# Side-chain changes in a nanobody designed against an Achromobacter Tyr recombinase domain-containing protein

Target, Tyr recombinase domain-containing protein from Achromobacter: MSEVLQVVQHIDEHFNAIWRNYFEVAFFTGVRPSEQIALQWPRVDLSREQIRIDRALVRRHNKATKTYKSRDVDLQGPALEAIRRQRQLTFEPGGHVFLNPETGKPFVDTADAVRKVLRPTLAALGIREAALYAEHLPPPEA

Starting nanobody, numbered sequentially along the chain: QVQLQESGGGLVQPGGSLRLSCAASGTDLSLKVVGWYRQAPGKERELVASIIRESITNYAESVEGRFTISRDNVKNTLYLQMNSLKPEDTAMYYCRDEKTNSWGQGTQVTVSS

Predicted structure:
Amino acid sequence: MSEVLQVVQHIDEHFNAIWRNYFEVAFFTGVRPSEQIALQWPRVDLSREQIRIDRALVRRHNKATKTYKSRDVDLQGPALEAIRRQRQLTFEPGGHVFLNPETGKPFVDTADAVRKVLRPTLAALGIREAALYAEHLPPPEA
Amino acid sequence: QVQLQESGGGLVQPGGSLRLSCAASGTDLSLKVVGWYRQAPGKERELVASIIRESITNYAESVEGRFTISRDNVKNTLYLQMNSLKPEDTAMYYCRDEKTNSWGQGTQVTVSS
């Protein structure tokens, strides 16, 4: 079983559906954390099985930057199913795809995913963080 | 300590109705993401219905129009009204607060064919 599947299974068992879906989308699309927490439902096109990435959260501001160009990202297998599950959980018109499970509101930064979920999961499984970046995670953000 | 206690399951004929309850303690179900999940034998657990904060509801396509999720914030209790039950609704039903990492024991719903 790949290390990604072990991580997703651990998150499903020990955290919650929002975090399980979050990391499946991250691993299987490669979008940056700041882009993923900014993603809103109008940018999700399930009939084309795509998401449009056109903004990122930058220093607590959710906006498109002048240097940031939009792109369409295909949703394959696990990411598509994760978005479908997430829609059944958090959809509201014009709302964010991923909500902070503690507040029910959009995330204000990317720190919780790494500090509270990913790193404890990697520690529990004995997986080195560098191995995950080599295969499946987007590059660390600057 | 967070506890979620499901109840209200049982054996029912097709076309019947059941009302599931989920009493919570140690957590406040209001203004959060909460929902009902189910797991049939040999299948993965699936979300059935959710409610966000005050009143935004979402349903799985297979239950829309037949099931209604609601919440009583005074009693800190989540409900699932299940009408027009079908054999494929047979499953163990669980409530979940997406803030917590725990599941309750669940309540069995069995719809005889």

Every structure and binding outcome described here was computed rather than measured.

## Trial 1. Ser50→Gln/Thr100→Ser

The Ser50→Gln/Thr100→Ser variant's predicted affinity was far lower than that of the starting design, which remained the baseline. In CDR2, Ser50 had hydrogen-bonded to the backbone of target Gln88 and Leu89 and packed against Leu89, whereas Thr100 in CDR3 only grazed target Phe15. The variant could not be placed reliably. Glutamine may have been too long for so close an approach, although the two changes were not separated.

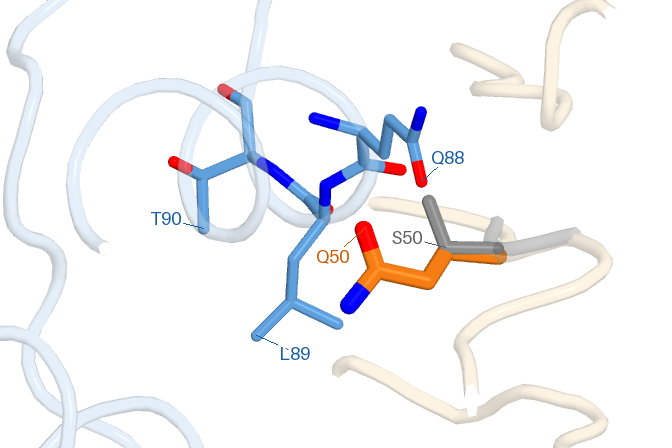
Ser50→Gln overlaid on the earlier pose near target Gln88, Leu89 and Thr90, with the old side chain gray, the new one orange and target residues blue. Only one of the repeated predictions is pictured each time, with dashes for its possible hydrogen bonds; the discussion ignores those that don't recur across predictions.

## Trial 2. Ile52→Tyr/Arg53→His

Carrying Ile52→Tyr/Arg53→His, the binder was predicted to attach far less firmly than the baseline. In CDR2, Ile52 had rested against target Thr90 and Leu99, while Arg53 formed a salt bridge with target Glu92 and a hydrogen bond to the Gly104 backbone. No dependable complex emerged. Tyrosine's bulk or histidine's shorter, mostly neutral side chain could have been responsible.

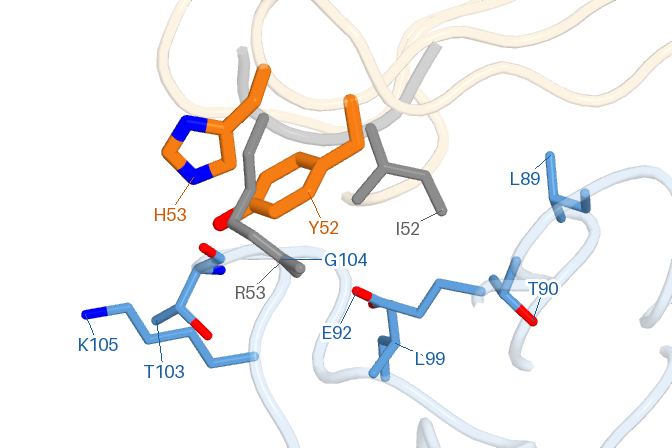
Ile52→Tyr/Arg53→His overlaid on the earlier pose near target Thr90, Glu92, Leu99 and Gly104.

## Trial 3. Leu31→His

Against the baseline, Leu31→His lost on predicted binding. Leu31, in CDR1, had only brushed target Thr103 and Gly104, yet the variant's position on the target was uncertain. Such marginal contacts did not explain the loss.

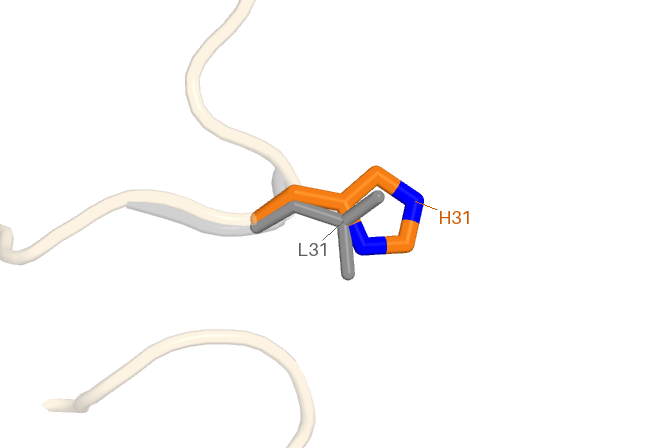
Leu31→His, with no target residue close enough to be drawn.

## Trial 4. Val34→Met

Val34→Met lowered the computed affinity relative to the baseline. This CDR1 valine had no persistent target contact, and the variant gave no reliable complex. The longer methionine may have disturbed the nanobody's own packing beside Val33, which touched target Ile18 and Leu89.

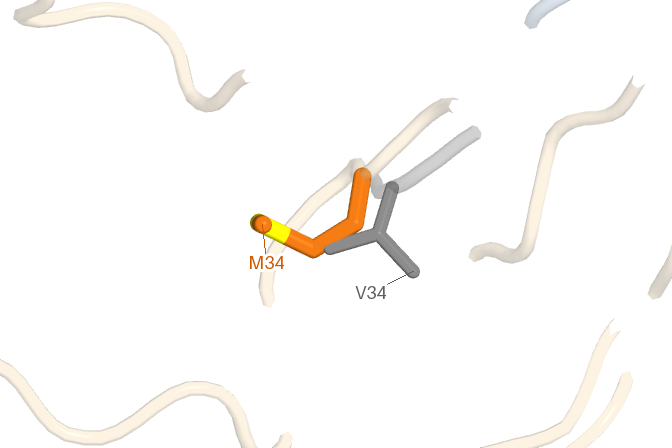
Val34→Met, with no target residue within drawing range.

## Trial 5. Arg96→Trp

The Arg96→Trp variant's modelled affinity was far below the baseline's. Arg96, in CDR3, had hydrogen-bonded to the backbone of target Phe15 and lain against Asn16. The variant's binding mode was unresolved. A rigid, neutral ring system was probably a poor replacement for arginine's flexible, charged side chain.

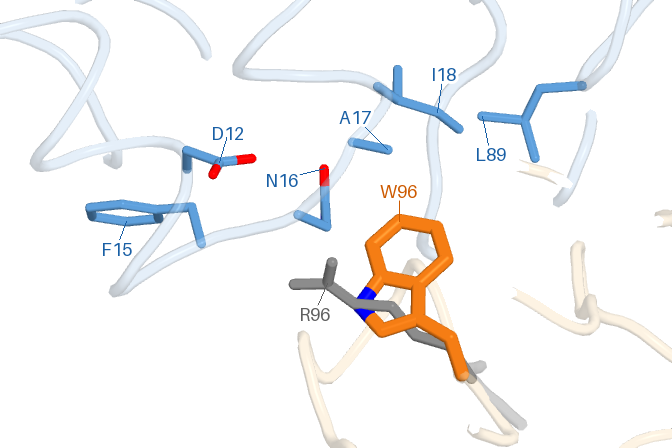
Arg96→Trp overlaid on the earlier pose near target Asp12, Phe15 and Asn16.

## Trial 6. Ile52→Leu/Asn101→Gly

With Ile52→Leu/Asn101→Gly, the binder was expected to attach more firmly, and this variant became the baseline. Leu52 kept isoleucine's packing against target Thr90 and Leu99. In CDR3, Asn101 had contacted target His14 and Phe15, with a hydrogen bond to the His14 backbone, but Gly101 merely skimmed Phe15 and Asn16. Binder Ser50 also lost its hydrogen bond to target Leu89, and binder Asn58 its packing against target Phe91.

These contact losses did not account for the gain. Leucine's branching may have fitted better, or glycine may have relaxed the loop, but neither was tested alone.

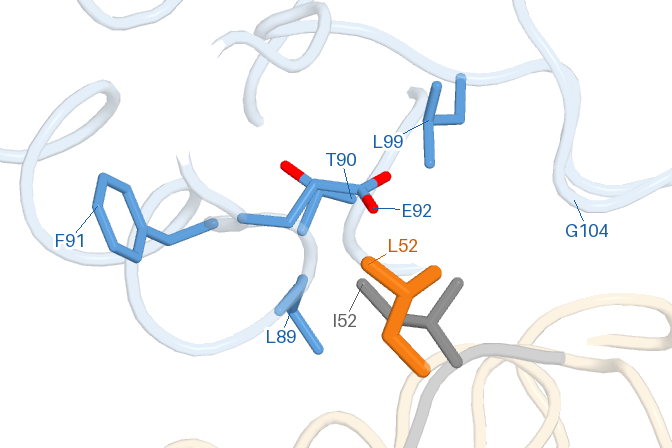
Ile52→Leu near target Thr90 and Leu99.

## Trial 7. Asp28→Ile/Ile56→Arg

Asp28→Ile/Ile56→Arg won on predicted binding by a wide margin and became the baseline. Position 28, in CDR1, had no lasting target contact before or after. In CDR2, Arg56 preserved isoleucine's packing against target Glu92 and added a hydrogen bond to the Phe91 backbone. Binder Arg53 also gained packing against target Gly104. A second positive charge near Glu92 was a plausible benefit, though an indirect contribution from Ile28 could not be excluded.

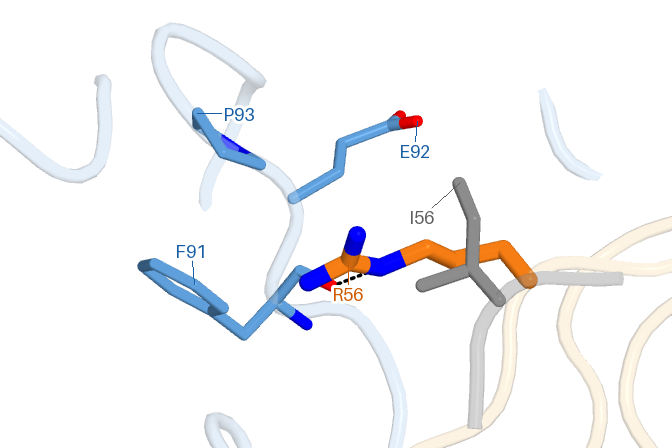
Ile56→Arg beside target Phe91, Glu92 and Pro93.

## Trial 8. Ser55→Asp/Glu98→Gln

Ser55→Asp/Glu98→Gln sharply reduced predicted affinity from the baseline. Ser55, in CDR2, had made no consistent target contact. Glu98, in CDR3, had hydrogen-bonded through its own backbone to target Asn16, bonded to the Ala17 backbone, and packed against Asn16 and Leu89. The variant could not be positioned with confidence. Neutralizing Glu98 may have weakened this network, or Asp55 may have been unfavorable in a loop facing target Glu92.

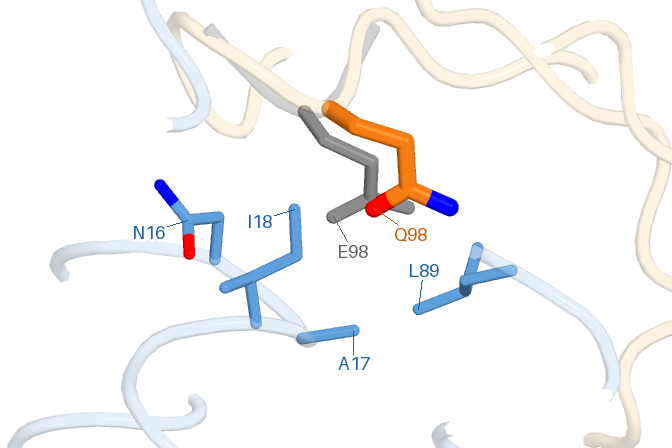
Glu98→Gln overlaid on the earlier pose near target Asn16, Ala17, Ile18 and Leu89.

## Trial 9. Glu98→Thr

The computed affinity of the Glu98→Thr variant was much lower than the baseline's, and no trustworthy complex was obtained. Threonine lacked the length and charge of the glutamate that had spanned target Asn16, Ala17 and Leu89. Together with the glutamine result, this suggested that the carboxylate mattered, perhaps as an acceptor for the Ala17 backbone hydrogen bond.

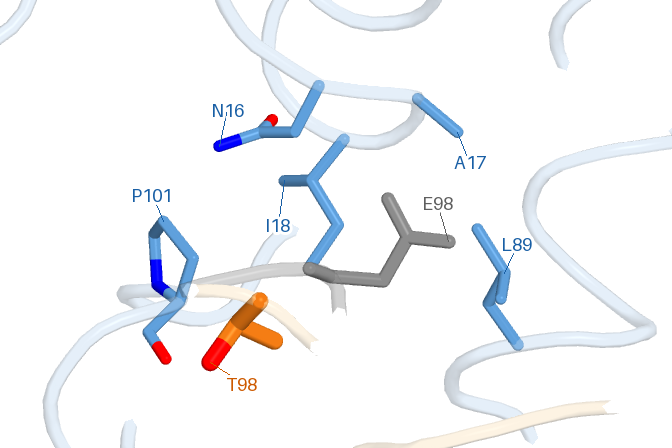
Glu98→Thr overlaid on the earlier pose near target Asn16, Ala17, Ile18 and Leu89.

## Trial 10. Arg96→Asn

Carrying Arg96→Asn, the nanobody was predicted to hold the target much more weakly than the baseline did. By this stage, Arg96 showed only packing against target Asn16, yet its replacement left the binding geometry undetermined. Asparagine, like tryptophan, removed the positive charge, which may have complemented the nearby target Asp12, although no salt bridge was seen.

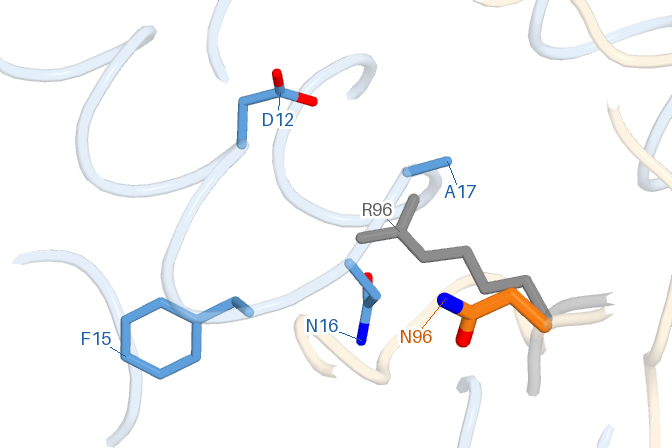
Arg96→Asn overlaid on the earlier pose near target Asp12, Phe15 and Asn16.

## Trial 11. Arg53→Ser/Arg56→Ser

Against the baseline, Arg53→Ser/Arg56→Ser lost heavily on modelled binding. Ser53 gave up the salt bridge to target Glu92 and both interactions with Gly104, retaining only a faint touch on Glu92. Ser56 kept the hydrogen bond to the target Phe91 backbone and the packing against Glu92. New contacts from binder Leu52 to target Glu92 and from binder Lys99 to target Pro101 did not compensate. The contacts implicated position 53, but both positive charges had been removed together.

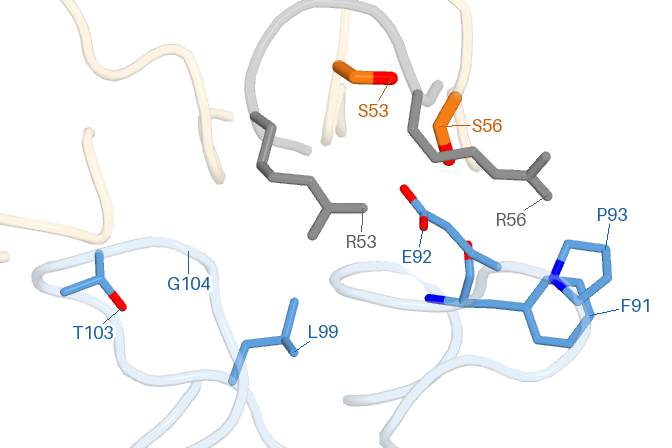
Arg53→Ser/Arg56→Ser near target Phe91, Glu92 and Gly104.

## Trial 12. Arg56→Lys

Arg56→Lys left predicted affinity essentially unchanged, and the baseline kept Arg56. Lysine still packed against target Glu92 but did not hydrogen-bond to the Phe91 backbone. That bond therefore seemed dispensable, with either long, positively charged side chain suiting this acidic site.

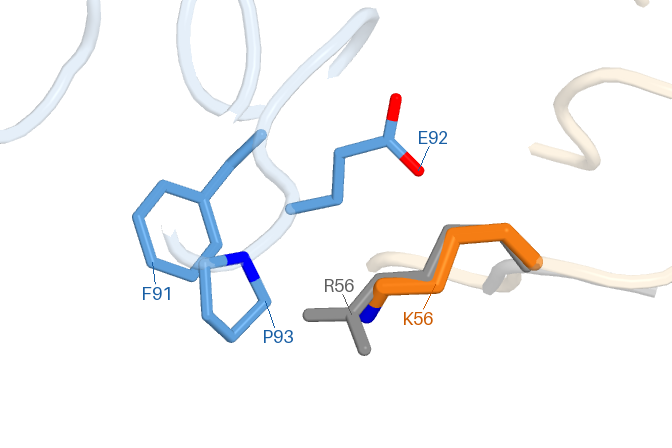
Arg56→Lys beside target Phe91, Glu92 and Pro93.

## Trial 13. Arg96→Ser

The Arg96→Ser variant's expected affinity fell far short of the baseline's. Arginine had packed against target Asn16, and with serine no credible binding position was found. Large aromatic, medium polar and small polar replacements had now all fared poorly, pointing to arginine's charge or reach rather than simple bulk.

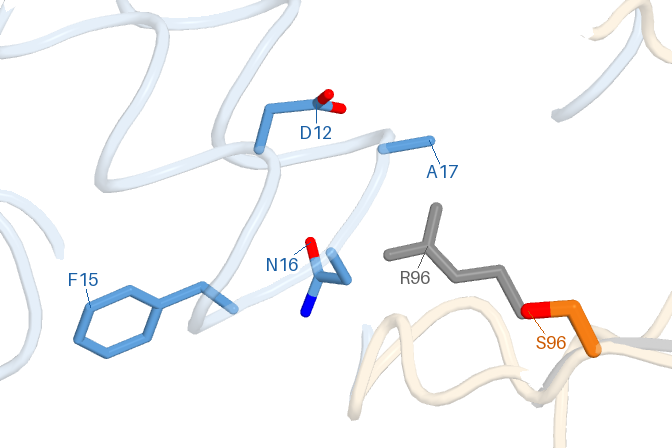
Arg96→Ser overlaid on the earlier pose near target Asp12, Phe15 and Asn16.

## Trial 14. Thr100→Ser

With Thr100→Ser alone, the binder was predicted to attach more firmly, and the change entered the baseline. Both residues only grazed target Phe15, so the contacts offered no explanation, although removing a methyl group may have eased the CDR3 conformation. The result made Ser50→Gln the likelier cause of the loss in trial 1, albeit on a different background.

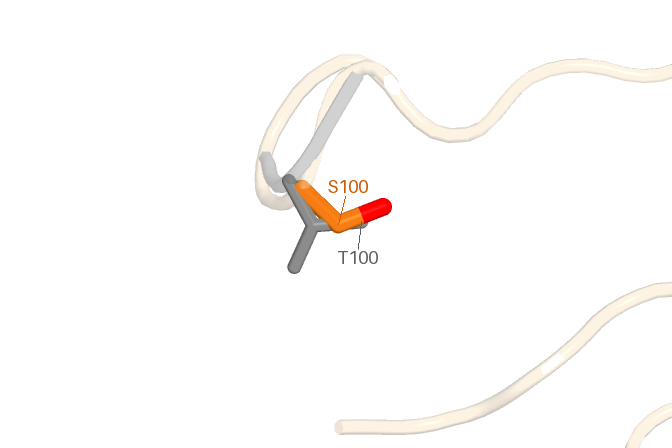
Thr100→Ser, with no target residue near enough to be shown.

## Trial 15. Leu52→Gln/Gly101→Asp

Leu52→Gln/Gly101→Asp lost by a large margin to the baseline on predicted binding. Leu52 had packed against target Thr90 and Leu99, and Gly101 had lightly touched target Phe15 and Asn16. The variant lacked a well-defined placement. A polar amide may have suited the largely nonpolar contact at position 52 poorly, or aspartate may have constrained CDR3 or added an unfavorable charge.

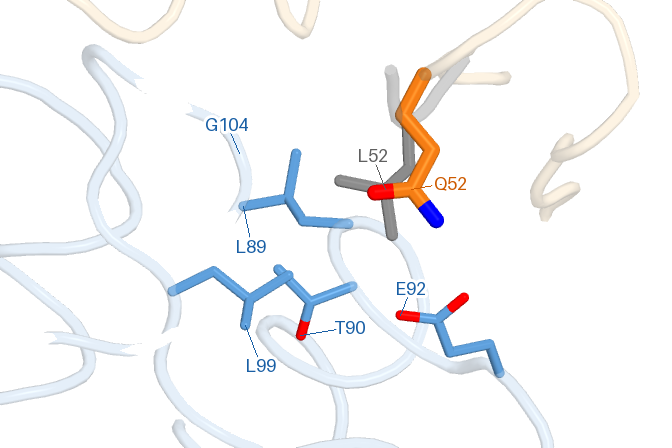
Leu52→Gln overlaid on the earlier pose near target Thr90 and Leu99.

## Trial 16. Ser50→Arg/Arg53→Ser

Ser50→Arg/Arg53→Ser greatly lowered computed affinity, and the baseline was retained. Ser50 had hydrogen-bonded to the target Gln88 backbone and packed against Leu89, while Arg53 had engaged target Glu92 and Gly104. No reliable complex resulted. Crowding at position 50 and loss of the salt bridge were both plausible causes, each consistent with earlier paired changes.

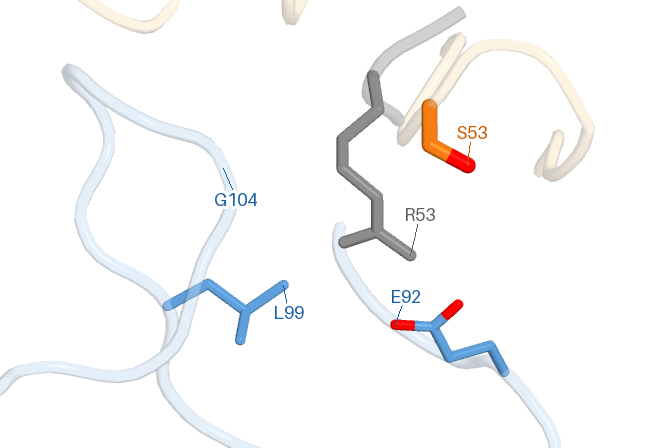
Arg53→Ser overlaid on the earlier pose near target Glu92, Leu99 and Gly104.

## Final design and target preferences

The best design came from trial 14 and carried Asp28→Ile/Ile52→Leu/Ile56→Arg/Thr100→Ser/Asn101→Gly. Its interface was modelled with confidence, and its predicted binding was far stronger than that of the starting design.

Final sequence: QVQLQESGGGLVQPGGSLRLSCAASGTILSLKVVGWYRQAPGKERELVASILRESRTNYAESVEGRFTISRDNVKNTLYLQMNSLKPEDTAMYYCRDEKSGSWGQGTQVTVSS

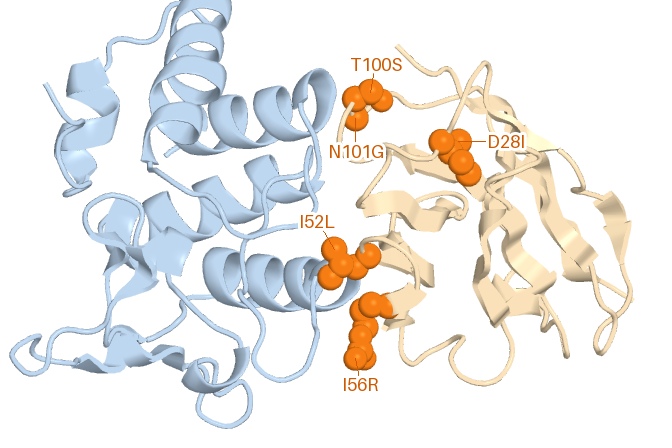
The whole final complex, with the target pale blue, the binder pale orange and side chains differing from the start as orange spheres.

On the CDR2 side, the predictions favored a small serine at binder position 50 against target Gln88 and Leu89, and an aliphatic residue at 52 against Thr90 and Leu99. Target Glu92 was best served by a salt bridge from Arg53 and by arginine or lysine at 56. Of these preferences, only the equivalence at 56 was established by a single change.

In CDR3, single changes supported keeping Arg96 against target Asn16 and Glu98 against Asn16, Ala17 and Leu89. Small residues were favored at 100 and, less certainly, at 101. Binder Lys32, Val33, Leu47, Asn58 and Lys99 completed the interface but were never varied.

The predictions argued against replacing Arg96 or Glu98, and against histidine at 31 or methionine at 34 despite their slight or absent target contact. On the evidence of paired changes, they also discouraged enlarging Ser50, placing aromatic or polar residues at 52, and removing positive charge near target Glu92.